The target is a DUF982 domain-containing protein from Bradyrhizobium, and the binder is an antibody Fv.

Target sequence: MAIYLHLQTHGMAPKEIACITKAYEQTLRALCVKDRDDPLTELVAKTIIKFAQTGIKDPALISAQAISELEMR

Starting antibody, heavy then light variable domain, numbered sequentially along each chain: VH: EVQLVESGGGLIQPGGSLRLSCAASGLRGRIPLMSWVRQAPGKGLEWVSVILILGDTSYADSVKGRFTISRDNSKNTLYLQMNSLRAEDTAVYYCARLHLFTYSWGQGTLVTVSS VL: DIQMTQSPSSLSASVGDRVTITCQASQDISKNLNWYQQKPGKAPKLLIYDASKLETGVPSRFSGSGSGTDFTFTISSLQPEDIATYYCQQGANLPLTFGQGTRLEIK

Computed backbone of the complex, before any changes:
Amino acid sequence: MAIYLHLQTHGMAPKEIACITKAYEQTLRALCVKDRDDPLTELVAKTIIKFAQTGIKDPALISAQAISELEMR
Amino acid sequence: EVQLVESGGGLIQPGGSLRLSCAASGLRGRIPLMSWVRQAPGKGLEWVSVILILGDTSYADSVKGRFTISRDNSKNTLYLQMNSLRAEDTAVYYCARLHLFTYSWGQGTLVTVSS
Amino acid sequence: DIQMTQSPSSLSASVGDRVTITCQASQDISKNLNWYQQKPGKAPKLLIYDASKLETGVPSRFSGSGSGTDFTFTISSLQPEDIATYYCQQGANLPLTFGQGTRLEIK
Repeated sequence: MAIYLHLQTHGMAPKEIACITKAYEQTLRALCVKDRDDPLTELVAKTIIKFAQTGIKDPALISAQAISELEMR
Repeated sequence: EVQLVESGGGLIQPGGSLRLSCAASGLRGRIPLMSWVRQAPGKGLEWVSVILILGDTSYADSVKGRFTISRDNSKNTLYLQMNSLRAEDTAVYYCARLHLFTYSWGQGTLVTVSS
Repeated sequence: DIQMTQSPSSLSASVGDRVTITCQASQDISKNLNWYQQKPGKAPKLLIYDASKLETGVPSRFSGSGSGTDFTFTISSLQPEDIATYYCQQGANLPLTFGQGTRLEIK
């Protein structure tokens, strides 16, 4: 589940990690991803981190943007 | 191309209620973030409320407890229930969708609260 | 809430002038800053997103710059059709707050 997320957040401040983690969990719930080993989980994590890196600080905004991008595909 | 059309505005007395609707068309997938933004005559834009993909809502302090945002995903329609209206609620109300960093706006619907 | 302070509140300029409007955020918003044009009786129209990116169909005389807390919107050569009110808006945190607006007039 979180191996990619864990590696990519190494060295970040605890608040940043919490924000990314919350956005990730919200996104999985919204997309109805039940299996944390689902290959989609890596794409979700990558997308969450991408939007978090744009400086958005609100987990709900990050999740909303990620869902918009993922559902356009 | 996304189109947002607001309706339900009108003249109402202080203390009254109105329900605004925003019909959305041209969408791909669900609407993850919908918002109401208002503009009093001659004034700037003021964020009013947002509803998120999971149904969580947030409100400006000036409308908390009086306004309720909701949506019907099967109809791609956003609602704003406005209760206990005050003169300072007089404004054009815009429906807005946030998609990939940009707002798409409706044309607005005028709400006038006057004795 | 992130407060957006826009300056000036009103501005008069001649056709062909370079016009500059500034916007300051109360905390770091990186490049999450949009600029809108609003003409009387119309909905706001997006001109610039992500601080500096032109929306499709927007003339190249419009530009934006900045990051962090200080942002600038520029019209390189003012045209008569640019008479409007201009707003900045941050997209980093809810609520998605707006500047108070800059009313632009032609003299």

Every structure and every binding outcome here is computed rather than measured, and any of them could be wrong.

Trial 1 makes two substitutions: heavy I53→L, in the second heavy-chain loop (H2), and light G91→L, in the third light-chain loop (L3). The model can't place the starting antibody on the target with confidence, so neither old residue has contacts worth describing. The double variant has been scored against the starting design, and its predicted binding is judged far better. It becomes the working design. Heavy L53 now lightly touches target A30, and light L91 grazes target I56 and L61. Leucine gives position 91 a greasy side chain that glycine lacks, which may help, but the trial can't divide the credit.

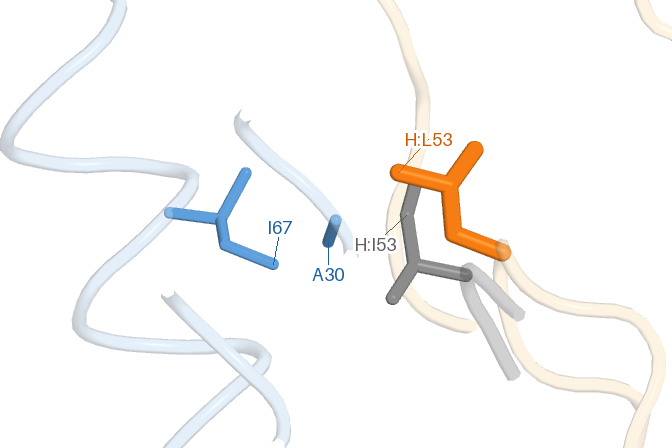
Heavy I53→L near target A30 and I67, with the old side chain in gray, the new one in orange and the target's residues in blue. In every panel, a dashed line is a polar contact in that particular model; the text goes by what most predictions agree on, which may be fewer bonds.

Trial 2 stays in L3, with light A92→L and light L94→Y. A92 shares a backbone-to-backbone hydrogen bond with target K57, while L94 rests against target D58 and L61. If the working design is edited this way, it is predicted to bind the target much less strongly, so neither change is kept. The model no longer finds a trustworthy placement, so there are no new contacts to read. Both new side chains are bulkier, and crowding is a plausible cause.

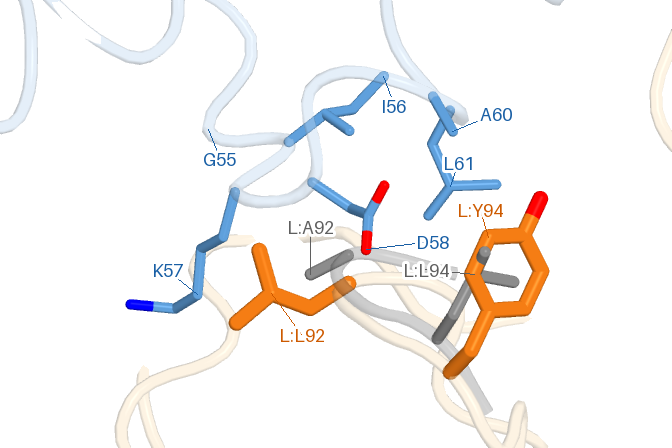
Light A92→L and L94→Y, laid onto the earlier design's pose, near target G55, I56, K57, D58, A60 and L61.

Trial 3 pairs heavy L98→Q, in the third heavy-chain loop (H3), with light N32→D, in the first light-chain loop (L1). Heavy L98 lightly touches target L61, Q65 and S68. The side chain of light N32 hydrogen-bonds to the backbone of target T54. Placed in the working design, the pair shifts predicted binding sharply in the unfavorable direction, and the working design stands. Confidence in the placement is lost again. One substitution swaps a greasy side chain for a polar one and the other adds a negative charge; either could be responsible.

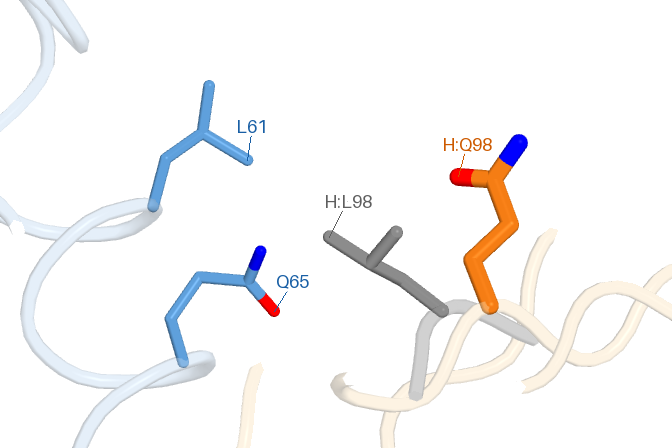
Heavy L98→Q, laid onto the earlier design's pose, near target L61 and Q65.

Trial 4 combines heavy L52→N and heavy T57→S, both in H2, with light D28→E in L1. Heavy L52 sits against target A60, heavy T57 has no lasting contact, and light D28 makes a hydrogen bond to target K57 through its own backbone. The triple variant has been scored against the working design, and its predicted binding is judged better. All three changes are carried forward. Heavy N52 gives up the A60 contact and S57 still touches nothing, while light E28 keeps its backbone bond. Nearby, heavy L53 now rests on target I67 and heavy L54 on target R29. Those gains may outweigh the lost one, though no single substitution can be credited.

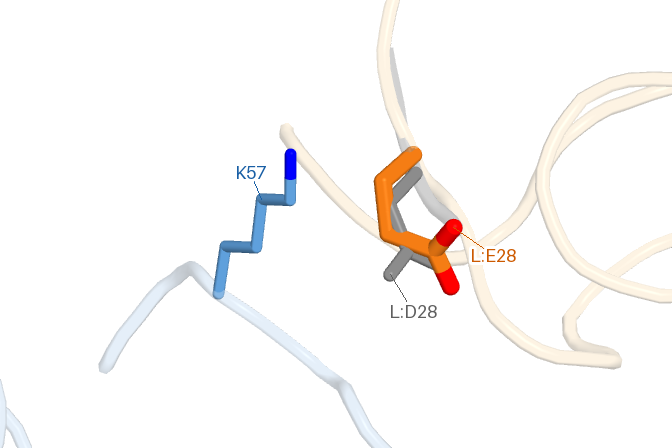
Light D28→E beside target K57.

Trial 5 tries heavy R28→K in the first heavy-chain loop (H1), heavy F101→Y in H3 and light E55→Q in the second light-chain loop (L2). Only F101 has a steady contact, against target F51. If the working design is edited this way, it is expected to bind about as strongly as before, so it is left unchanged. Y101 still lies against F51, and heavy L33 picks up target A64. Tyrosine keeps the aromatic ring, which probably explains why the swap is tolerated.

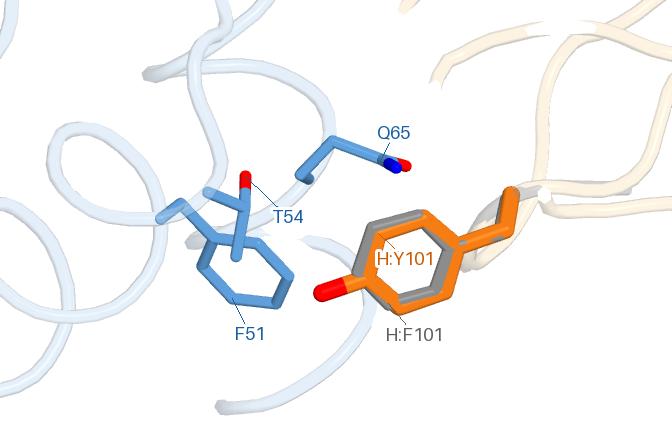
Heavy F101→Y near target F51, T54 and Q65.

Trial 6 changes heavy L54→Y, heavy F101→L and light L96→I. Heavy L54 covers target Q26, R29 and A30, heavy F101 meets target F51, and light L96 rests on target L61. In the working design, this trio shifts predicted binding strongly the wrong way, and it is dropped. Y54's side chain gains hydrogen bonds to the backbone of Q26 and A30 and still lies against R29 and A30. But L101 loses F51, keeping only a backbone hydrogen bond to target Q65, I96 meets L61 more weakly, and heavy L53 lets go of target I67. The lost greasy contacts may cost more than the new hydrogen bonds return.

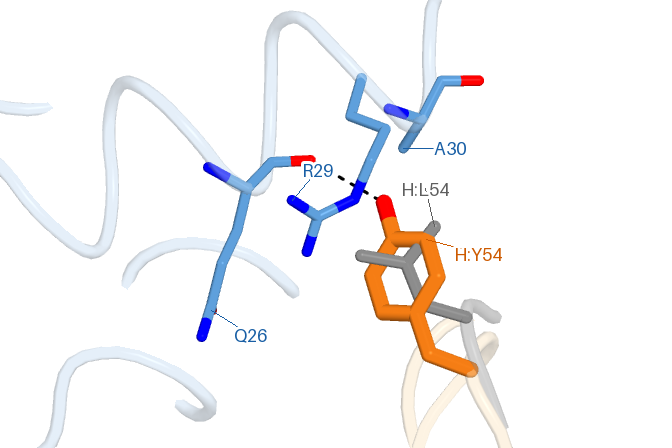
Heavy L54→Y near target Q26, R29 and A30.

Trial 7 makes three light-chain substitutions: S30→K in L1, and L91→P and A92→L in L3. S30 lightly touches target T54 and G55, L91 grazes target I56 and L61, and A92 holds its backbone bond with target K57. The variant has been scored against the working design, and its predicted binding is judged far worse. Nothing is kept. The model again loses its confident placement. Proline is rigid and leucine is larger than alanine, so a disturbed L3 is a reasonable guess, but K30 can't be excluded.

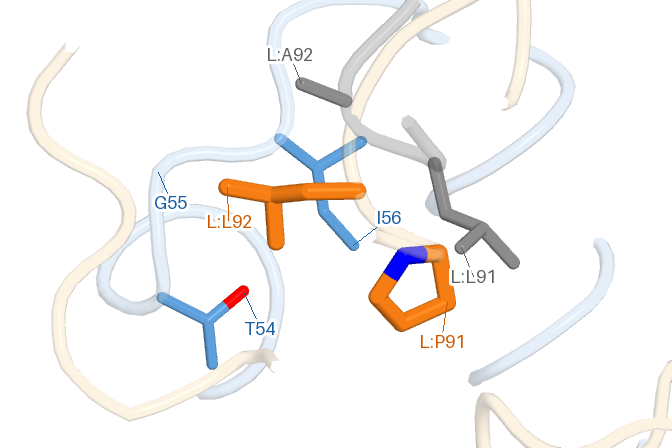
Light L91→P and A92→L near target T54, G55 and I56.

Trial 8 also stays on the light chain, with K31→R, E55→D and A92→N. K31 and E55 have no steady contact, and A92 bonds backbone to backbone with target K57. If the working design is edited this way, it is predicted to bind less strongly, so it remains as it was. N92 spreads light touches over target G55, I56, K57, D58 and L61 but loses the backbone bond. Light Q27, E28 and N93 lose their K57 contacts too. Heavy-chain gains at target A64, T54 and E71 don't appear to compensate. The larger side chain at 92 may be what loosens the grip on K57.

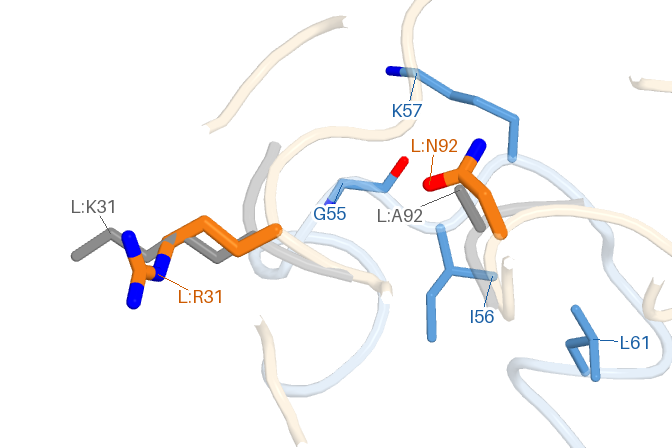
Light K31→R and A92→N near target G55, I56, K57 and L61.

Trial 9 combines heavy P32→K in H1, heavy L98→Y in H3 and light L94→Y in L3. P32 rests on target A64 and I67, L98 on target Q65, and L94 on target D58 and L61. Placed in the working design, the three shift predicted binding strongly in the unfavorable direction, and none is carried forward. Yet the contacts look respectable: K32 adds target S68 and a salt bridge with target E71, Y98 adds L61, and Y94 keeps both its partners. Light L96 does lose L61, but the contacts don't account for so large a drop.

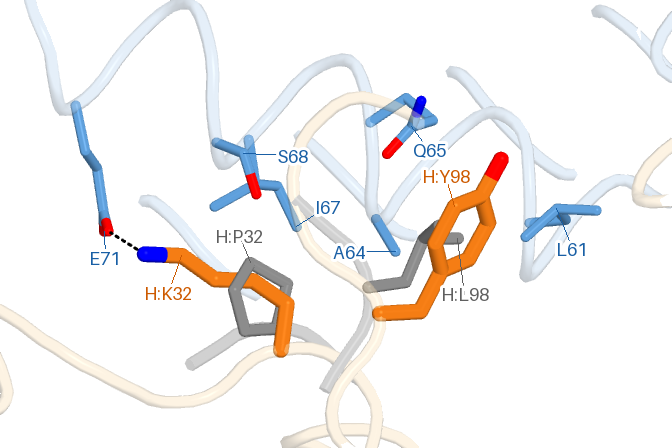
Heavy P32→K and L98→Y near target L61, A64, Q65, I67, S68 and E71.

Trial 10 substitutes heavy M34→I in H1, with heavy T102→K and heavy Y103→V in H3. None of the three old residues has a steady contact with the target. The variant has been scored against the working design, and its predicted binding is judged better. All three changes join the working design. The new residues don't touch the target either, but heavy L33 now rests on target A64 and heavy H99 on target S68. The effect may be indirect, through the shape of the loops, though the contacts can't confirm it.

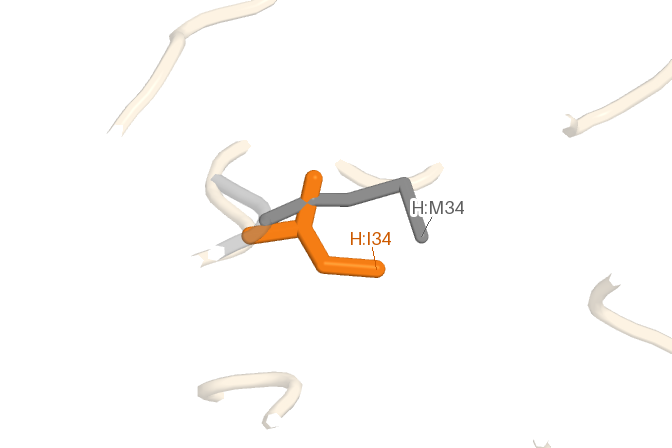
Heavy M34→I, with no target residue close enough to be drawn.

Trial 11 tests heavy L33→M together with heavy F101→Y. L33 sits against target A64, and F101 against target F51. If the working design is edited this way, it is expected to bind just as strongly, so it stays as it is. M33 reaches target A60 and L61 as well as A64, and Y101 keeps F51. Both swaps preserve the character of the side chain, greasy at 33 and aromatic at 101, which fits the lack of change.

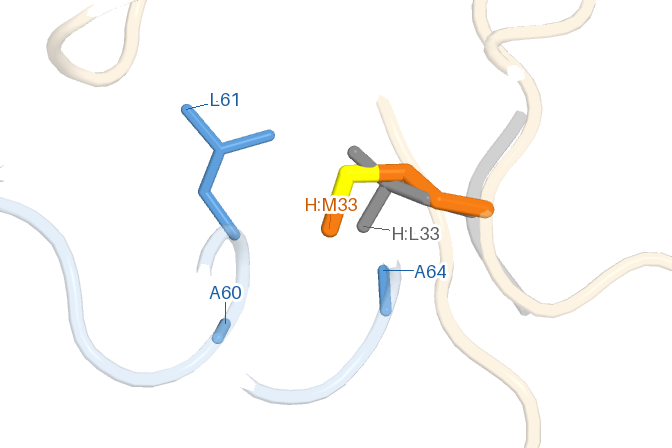
Heavy L33→M near target A60, L61 and A64.

Trial 12 reworks L3 with light L91→G, N93→I and L94→Y. L91 grazes target I56 and L61, N93 lies against target K57, and L94 covers target D58 and L61. In the working design, these substitutions are predicted to weaken binding greatly, and they are set aside. G91 keeps its light touches. I93 moves from K57 to D58, and Y94 rests on L61 while its backbone bonds to D58. Light Q27 also loses its hydrogen bond to K57. Weaker contact with K57 may contribute, but the three changes can't be separated.

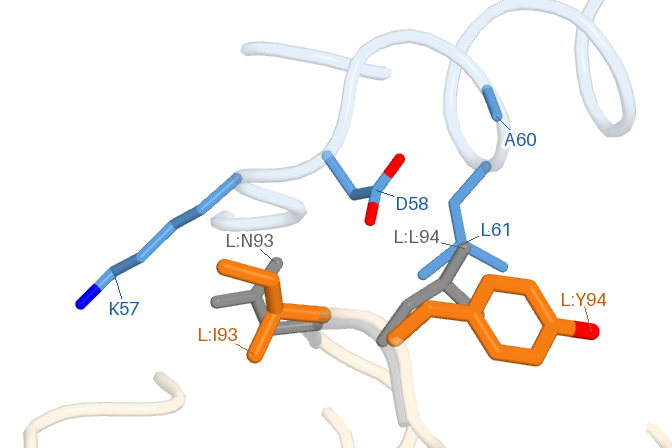
Light N93→I and L94→Y near target K57, D58, A60 and L61.

Trial 13 takes heavy L98→F and heavy L100→K in H3, plus light L94→P. L98 rests on target Q65. L100 is buried against target F51, S68, E69 and M72, with a backbone hydrogen bond to Q65. L94 meets target D58 and L61. The variant has been scored against the working design, and its predicted binding is judged far worse. The working design holds. F98 has no steady contact, K100 retains only the backbone bond, and P94 keeps both its partners. A charged lysine is a poor match for greasy F51 and M72, which is a likely part of the cost.

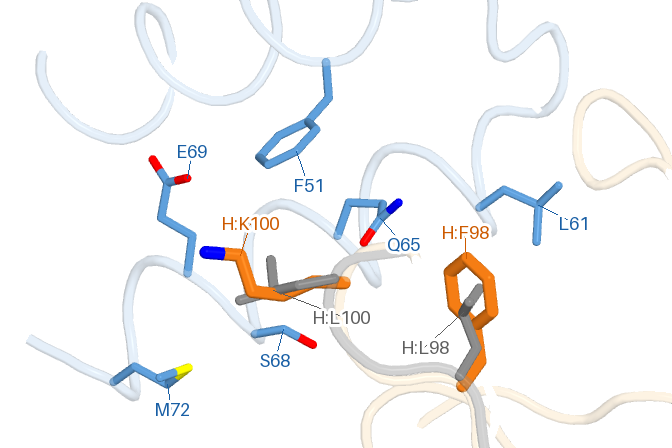
Heavy L98→F and L100→K near target F51, L61, Q65, S68, E69 and M72.

Trial 14 makes heavy L53→I, heavy F101→Y and light E28→D. L53 rests on target I67, F101 on target F51, and E28 bonds to target K57 through its backbone. If the working design is edited this way, its predicted binding is about equal, and the edits are not adopted. I53 only grazes target A30 and I67, Y101 keeps F51, and D28 keeps the backbone bond, although heavy L100 loses F51. Isoleucine and leucine are similarly greasy, so position 53 may accept either in this context.

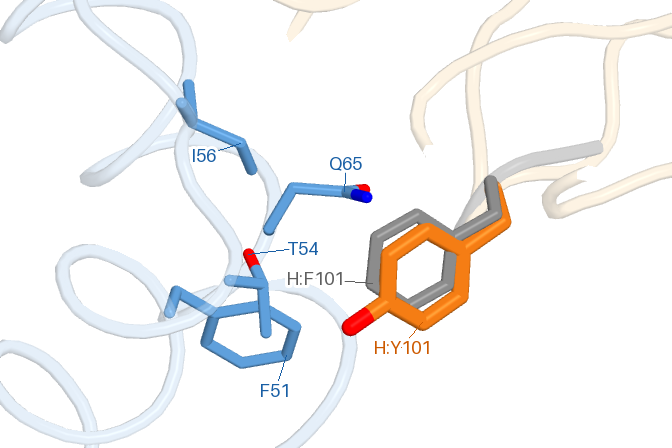
Heavy F101→Y near target F51, T54, I56 and Q65.

Trial 15 brings heavy F101→Y, light E55→D and light A92→S. F101 lies against target F51, E55 touches nothing steadily, and A92 shares its backbone bond with target K57. Placed in the working design, the trio leaves predicted binding about where it was, so no change is made. S92 keeps the backbone bond, and its side chain adds a hydrogen bond to the backbone of target G55. Heavy L100 loses F51 and light Q27 loses K57. Serine is nearly as small as alanine, which may be why position 92 accepts it.

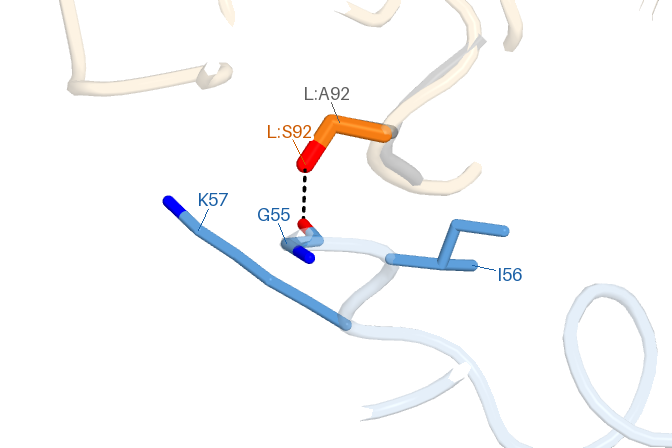
Light A92→S near target G55, I56 and K57.

Trial 16 pairs heavy R30→K in H1 with light N93→L in L3. R30's side chain hydrogen-bonds to the backbone of target A30 and forms a salt bridge with target E71, while N93 rests on target K57. The variant has been scored against the working design, and its predicted binding is judged equivalent. The working design carries on unaltered. K30 only grazes E71, but L93 covers both K57 and D58, and light A92 and L94 gain backbone hydrogen bonds to D58. The light-chain gains may offset the weaker heavy-chain contact.

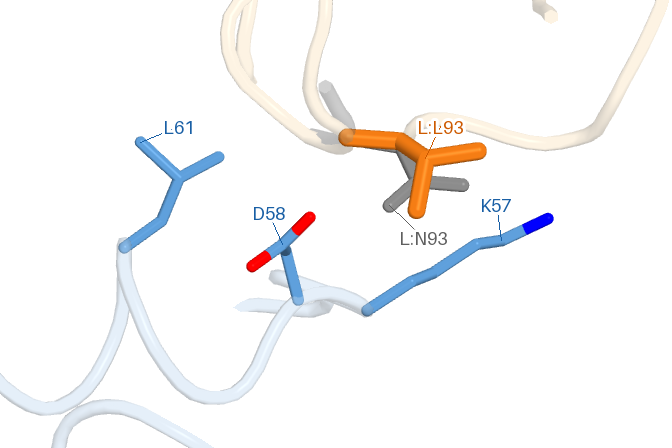
Light N93→L near target K57, D58 and L61.

Trial 17 substitutes heavy L53→I and heavy D56→N in H2, and heavy L100→E in H3. L53 rests on target I67, D56 lightly touches target Q26, and L100 fills its place among target F51, S68, E69 and M72, with its backbone bonded to Q65. If the working design is edited this way, it is predicted to bind far less strongly, and the edits are rejected. The model has no reliable placement for the variant. Glutamate puts a negative charge where L100 met greasy residues and acidic E69, a plausible source of trouble.

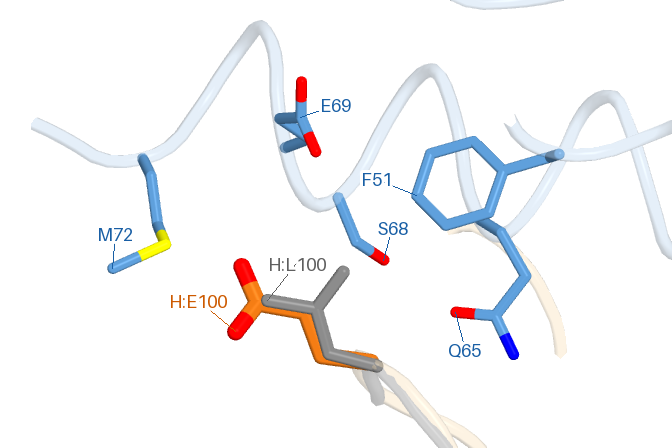
Heavy L100→E near target F51, Q65, S68, E69 and M72.

The best design overall is the one set in trial 10, predicted to bind far better than the starting antibody: VH: EVQLVESGGGLIQPGGSLRLSCAASGLRGRIPLISWVRQAPGKGLEWVSVINLLGDSSYADSVKGRFTISRDNSKNTLYLQMNSLRAEDTAVYYCARLHLFKVSWGQGTLVTVSS VL: DIQMTQSPSSLSASVGDRVTITCQASQEISKNLNWYQQKPGKAPKLLIYDASKLETGVPSRFSGSGSGTDFTFTISSLQPEDIATYYCQQLANLPLTFGQGTRLEIK

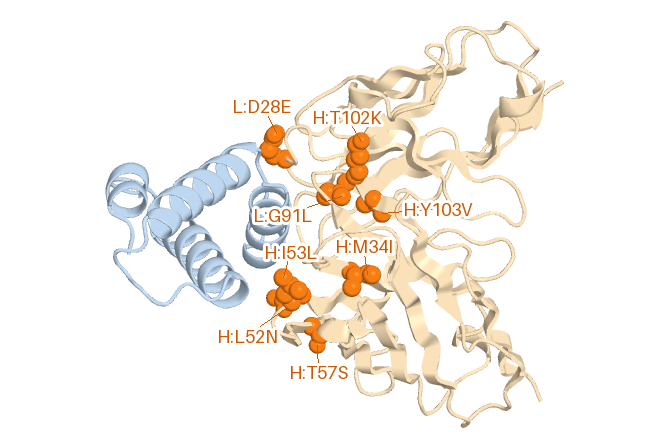
The whole final complex, with the target in pale blue, the binder in pale orange and the side chains that differ from the start as orange spheres.

For this target, the predictions favor a greasy heavy chain. Leucine at heavy 100 anchors the interface against F51 and M72, and both charged replacements appear in much weaker variants. Heavy 101 wants an aromatic ring, phenylalanine or tyrosine, to meet F51. Leucine suits heavy 33, 53 and 54, with methionine also tolerated at 33 and isoleucine at 53. Leucine at 98 and proline at 32 are the safer choices, since every replacement tried there came in a losing group. Heavy 30 wants a positive charge near E71.

On the light chain, the grip centers on K57 and its neighbors. Position 92 should stay small, as alanine or serine, because leucine and asparagine both accompany losses. Leucine is favored at 91, 94 and 96, and asparagine or leucine at 93. Position 28 works through its backbone, so aspartate and glutamate both serve. S30 and N32, which bond to the backbone of T54, are best left alone. What to avoid, above all, is charge at heavy 100 and bulk at light 92. Most substitutions were tested in company, so these are leanings, not proven rules.